Our target is a Bacillales nucleotidyl transferase of the AbiEii toxin family, from a type IV toxin–antitoxin system. The site we are looking at consists mostly of strands and their neighboring loops, with a small contribution from helices, and it mixes charged, aromatic and aliphatic side chains.

Here is the target sequence, which may be just one domain of the protein: MGCNMRLNHLPGLTKPLLITAESLNRAEQVWLLGGSCSLLLQGVKLEKAPRDIDIYADAGGISKLHRELNFWAAVTPHLDEEGMYKSVLSHYAIEGYPVELVGGFSVTSHDSAYHVEVEHLLYDWAPENRIQDVSFRLMPLSHELVFNVLRDREDRYKAIADVIWQQPENHAELLKMILSRNNWSQSHLSIIHRLTGITL

And here is the starting binder, a nanobody: EVQLVESGGGLVQAGGSLRLFCAASGFTVSSSSIAWLRQAPGKRREWVALISSQGILYYADSVKDRFTISRDNAKNTVSLQMNSLKPEDTAIYFCARLQPGDDHLWGQGTQVTVSS

Predicted complex (target, then binder):
């Protein structure tokens, strides 16, 4: 693999991540670490260092997760609809790092509609990660692939696909389930097929 | 390309006023959540104000009633009106477009210095 950023090479990121994960684990609610932090932990090459920490959960779990982060809250959970995105969104500042809690995430892009199902689909496929005895699960790369296709981040989805092809058997079945449970335009399906070789 | 550029910073006496601007290119501020954050020397970055995509306003307690965030859709800018400035408001002020995921867009920052 070529040179890529690692989480432990980023000053100031590890401590806020550990505090966040330890706090959220106390809520006994299903959550996943997503975004650029999750991508780095899964070996995806990024051009820029992560500047925030993104947490995903289903909407029903948000109140308990928020309770564990409330000390650091800048914006408490509220329904947010912006452009192609809909979520129950909240923001925190933990050790100088922005943390975002995203509940019930939905993405609409042209004729495609994707509703993110953390507990009922993604969690069982999410790789476990451990840093300094703190365990948490990572948003699966199949999710991150389709999310970045929907928002037209070619740099991002190509880098994700490169990692998927190292062990395609670990990702193909979940990707098919994501595709079958949601609505996808032909143009988005064509991109996903070219990247992965997966039909349907 | 998608970009945010801050302007309007400078040196001001305590009790004075300053207006910061955040100019967007490559997207429209009318449908975006835009925040102002600041970082004082030796301190961690903190939230200052936010205007949501639906127009809901949030202010940090330390600036409530002194600062006003507003959106100008015609100019595609978000501004921060800062009144009754105090030396503790001295910081680099950043604007950011917030969206779910790791796709937040940050400006370069503008310095505000409040002399006593």

Residues are numbered sequentially along each chain, without an antibody numbering scheme. Every structure and every effect on binding that I describe is inferred by computation, not observed in an experiment.

In the starting model, the binder's CDR3 lies near the target's Y85, V102, F105 and R151. CDR1 and CDR2 meet the target's E81 and E82, while the framework's W47 rests on the target's A74, H91 and A93. Each mutant is made from the best design so far, the incumbent, and compared with it.

We begin with Q99R in CDR3, which is predicted to be tolerated, with no real gain. The glutamine lies against the target's Y85. Arginine keeps that contact and adds a salt bridge to the target's E82. However, the binder's D102 and D103 each give up a salt bridge, so the gains and losses may cancel. The incumbent stays.

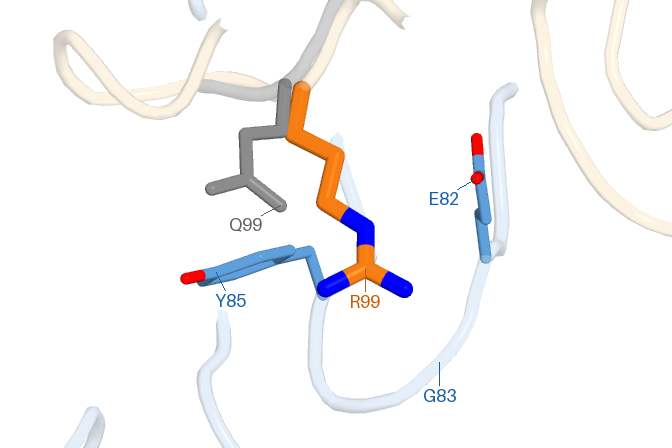
Q99R near the target's E82, G83 and Y85, with the old side chain in gray, the new one in orange and target residues in blue. Dashes in these pictures mark polar contacts in a single prediction; the discussion ignores those that don't recur across predictions.

D103Q, also in CDR3, is predicted to be damaging. The aspartate forms salt bridges with the target's R151 and R153, which an uncharged glutamine cannot do. The mutant has no reliable modelled pose, so we can only infer that a negative charge is useful here. We keep the aspartate.

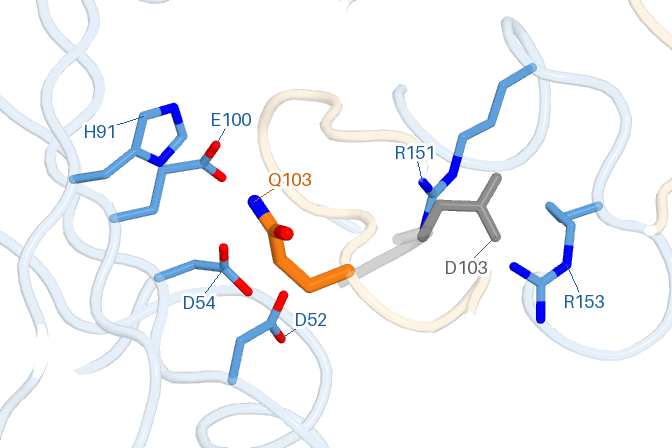
D103Q laid onto the earlier design's pose, with target residues including R151 and R153.

With L98M in CDR3, predicted binding is essentially unchanged. Leucine and methionine both lean on the target's H91, so one hydrophobic side chain seems to stand in for the other. The binder's D102 loses some contacts without apparent cost, and the change is not kept.

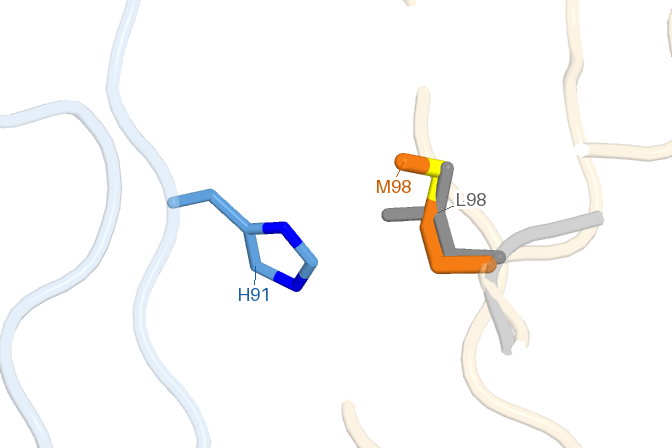
L98M beside the target's H91.

Moving to CDR2, S53N is predicted to be neutral. Serine hydrogen bonds to the backbone of the target's E81 and touches E82, whereas asparagine hydrogen bonds to the target's D80. That looks like an even trade along the same acidic stretch, and serine remains.

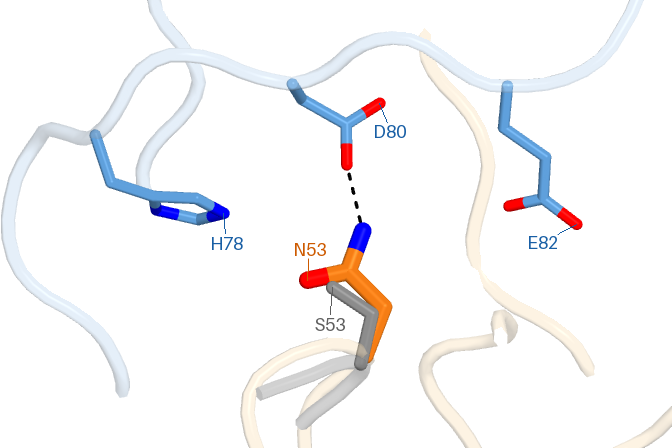
S53N near the target's H78, D80 and E82, with the old binder laid onto the new pose.

S31T in CDR1 leaves the modelled interaction about where it was. Serine only grazes the target's E82 and G83, and threonine only grazes E82. The added methyl group apparently has little to engage, and we stay with the incumbent.

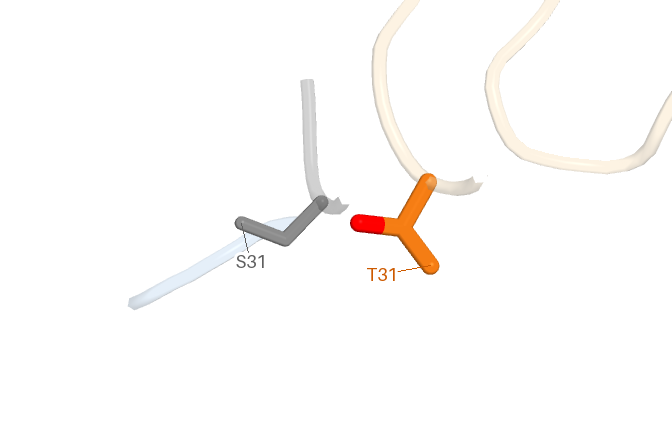
S31T, with no target residue close enough to be drawn.

The next change, L50A in CDR2, is predicted to be tolerated. Leucine makes only glancing contact with the target's V75 and H91, and alanine still brushes V75. Shortening a side chain that contributes so little probably costs little, but it brings no advantage and is set aside.

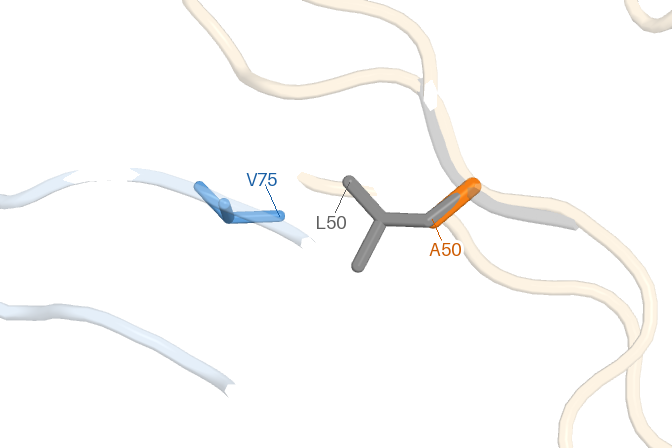
L50A near the target's V75, with the old binder laid onto the new pose.

For S33G+P100T+D102E, spanning CDR1 and CDR3, predicted binding is much weaker. In the incumbent, the binder's S33 hydrogen bonds to the target's E82, and its P100 sits against the target's Y85, V102 and F105. Its D102 hydrogen bonds to the target's S36 and D54 and pairs with R151 and R156. This mutant removes a hydroxyl, replaces a rigid ring and lengthens an acid all at once. No dependable pose emerges, and we cannot assign the blame to any one change. All are discarded.

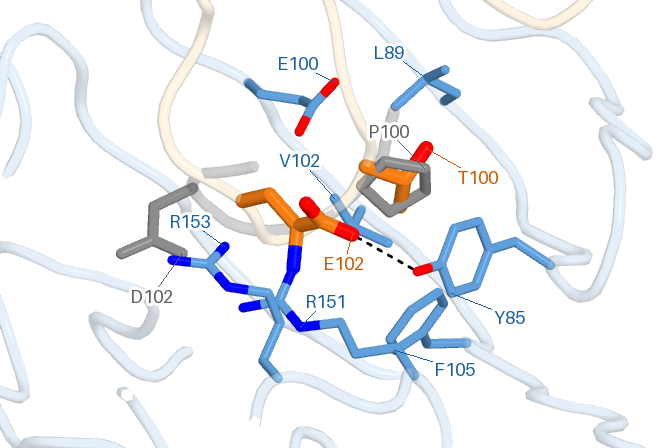
The D102E and P100T changes, with target residues including Y85, V102, F105, R151 and R153.

Y58I in CDR2 is predicted to be deleterious. The tyrosine rests on the target's V75, while the isoleucine mutant cannot be placed with confidence. Perhaps a shorter, branched side chain is a poor substitute for a flat ring on this surface. The incumbent holds.

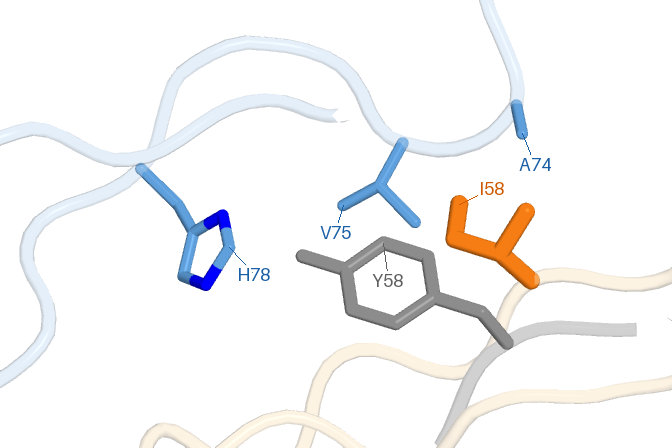
Y58I near the target's A74, V75 and H78.

When we make Q54K in CDR2, the predicted effect is neutral. Glutamine hydrogen bonds to the backbone of the target's E81. Lysine loses that bond and merely skims the target's L79, forming no salt bridge despite the acids nearby. The lost bond seems dispensable, but the lysine is not adopted.

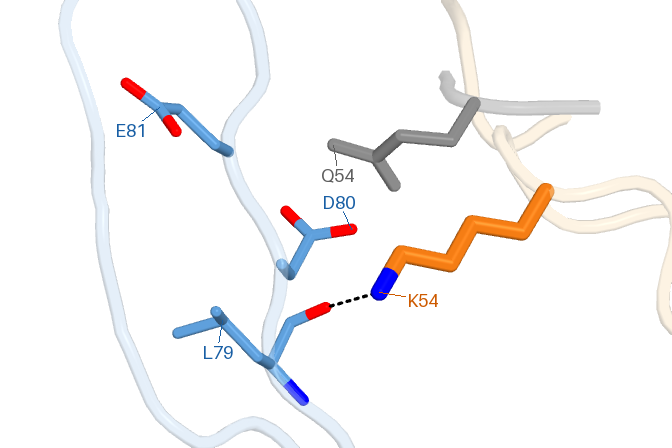
Q54K beside the target's L79, D80 and E81.

With Y58F, the modelled interaction gets stronger. Phenylalanine keeps the tyrosine's contact with the target's V75 and also meets H78. Taken with the isoleucine result, this suggests that the position suits an aromatic ring and does better without the polar hydroxyl. Contacts shift elsewhere too, with the binder's S33 gaining a hydrogen bond to the target's D80 and its D103 losing the salt bridge to R151. This mutant becomes the incumbent.

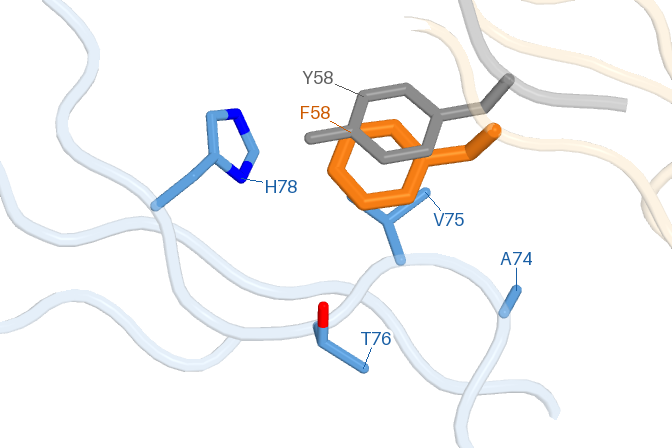
Y58F with the target's A74, V75, T76 and H78.

Back in CDR3, G101M is predicted to be advantageous. Glycine offers only backbone hydrogen bonds, to the target's E100 and R151. Methionine preserves them and extends a side chain against the target's D54, Y56, V102, F105 and F147. The likely explanation is that a flexible, nonpolar chain fills a largely hydrophobic pocket that glycine leaves empty. We carry it forward alongside F58.

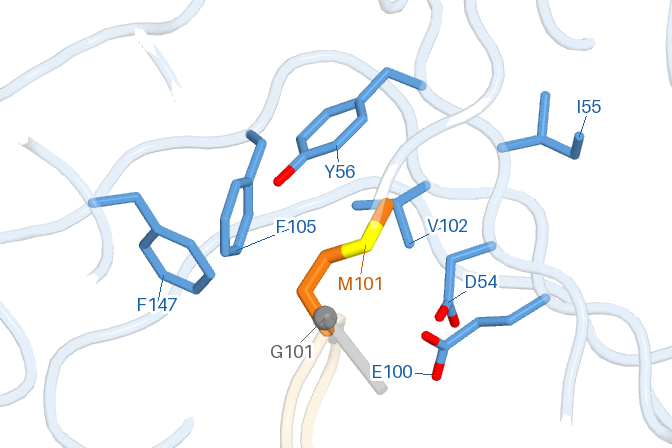
G101M among target residues including D54, Y56, V102, F105 and F147.

The combination S31G+L98V+Q99R is predicted to be beneficial. In CDR1, glycine stays at the fringe of the target's E81 and E82, as serine did. In CDR3, valine has a lighter contact with the target's H91 than leucine, while arginine keeps the contact with the target's Y85 and adds a salt bridge to E82. The binder's R97 now touches E82 as well.

It is tempting to credit the new salt bridge, but Q99R alone was predicted to be neutral in the starting design. The gain belongs to the set on this background, and all three changes enter the incumbent.

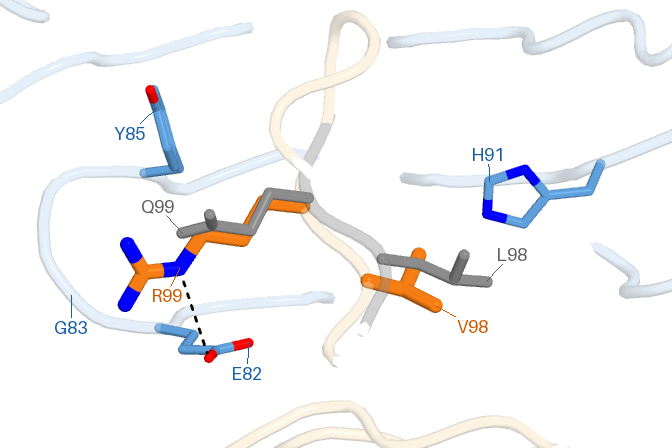
The Q99R and L98V changes near the target's E82, G83, Y85 and H91.

Predicted binding is weaker with S32D in CDR1. Serine hydrogen bonds to the target's E82, whereas aspartate puts a negative charge beside that glutamate. The binder's R99 also loses its salt bridge to E82, and its R97 loses contact there. Repulsion between like charges is a plausible cause, so serine stays.

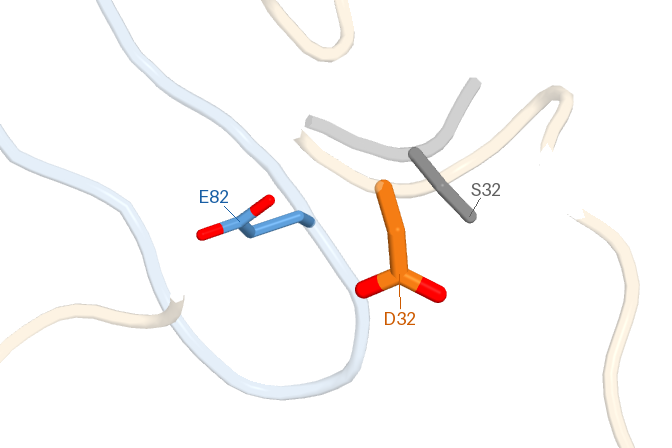
S32D next to the target's E82.

L50M in CDR2 is predicted to be tolerated, without improvement. In the incumbent, leucine now rests on the target's V75, and methionine exchanges that contact for one with H78. Together with the earlier alanine, this suggests a position that is forgiving about the size of its nonpolar side chain. We retain leucine.

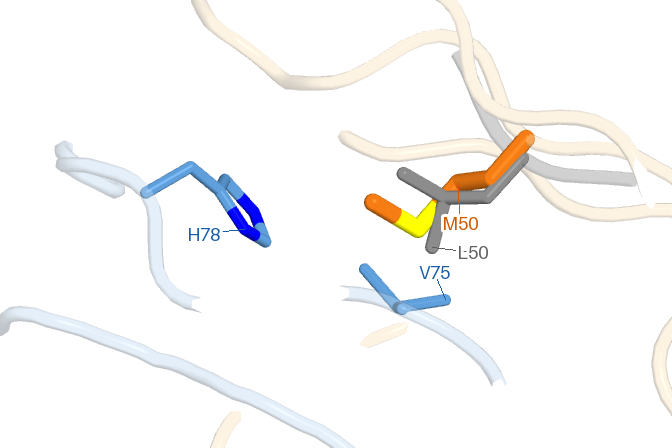
L50M near the target's V75 and H78.

With M101W in CDR3, the modelled interaction gets far weaker. Tryptophan still touches the target's F105 and F147 and picks up Y85, but it loses methionine's contacts with D54, Y56 and V102, along with the backbone hydrogen bond to the target's E100. The broad, rigid ring system seems unable to settle where the slender methionine fits. The incumbent is unchanged.

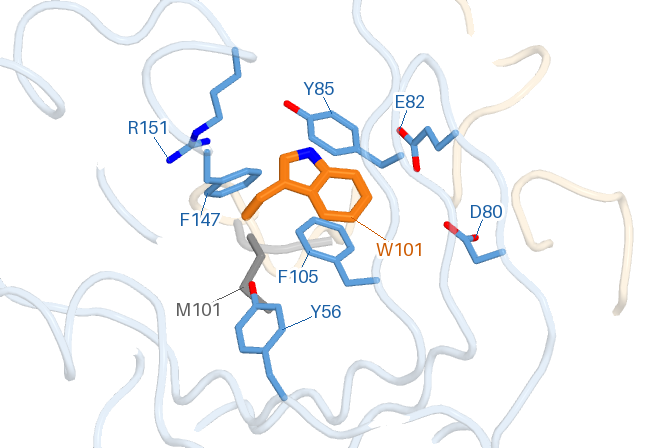
M101W with target residues including Y56, Y85, F105, F147 and R151.

P100L, next door in CDR3, is predicted to be highly deleterious. Proline nestles against the target's Y85, V102 and F105, and with leucine there is no trustworthy pose to inspect. Leucine is hydrophobic too, so proline's compact shape or its restraint on the backbone may be what matters. That would also fit the earlier mutant containing P100T, although it does not isolate that change. Proline stays.

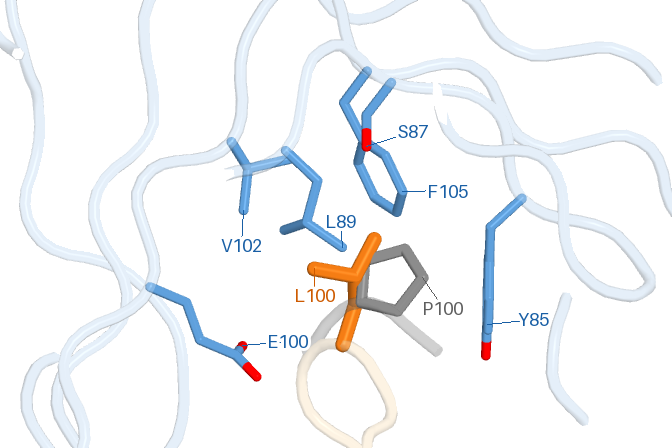
P100L with target residues including Y85, L89, V102 and F105.

So the best design overall carries S31G+Y58F+L98V+Q99R+G101M. Its predicted binding is much stronger than that of the starting nanobody, and its interface is modelled with confidence.

Its sequence is: EVQLVESGGGLVQAGGSLRLFCAASGFTVSGSSIAWLRQAPGKRREWVALISSQGILFYADSVKDRFTISRDNAKNTVSLQMNSLKPEDTAIYFCARVRPMDDHLWGQGTQVTVSS

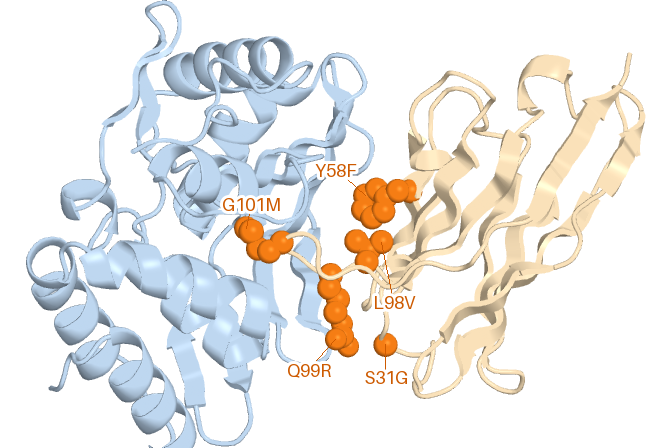
The whole final complex, with the target in pale blue, the binder in pale orange and the side chains that differ from the start as orange spheres.

What does this target want from a binder? The predictions favor a closely fitted CDR3, with proline at 100 against the target's Y85, V102 and F105, and a flexible, nonpolar methionine at 101 reaching Y56, V102, F105 and F147. In CDR2, they favor phenylalanine at 58, lying across the target's V75, T76 and H78.

Around the target's acidic D80 to E82 stretch, the favored design offers hydrogen bonding and positive charge, through the binder's S32, S33, S53, R97 and R99, though an extra salt bridge alone need not help. Aspartate is preferred to glutamine at binder position 103, even though its final partner is the target's Y85 and no longer the arginines. Binder positions 31, 50, 53, 54 and 98 appear more permissive.

The predictions argue against an acid at binder position 32, isoleucine at 58, leucine at 100, tryptophan at 101 and glutamine at 103. Where this target offers nonpolar surface, they favor a side chain that matches its shape over one that is simply hydrophobic.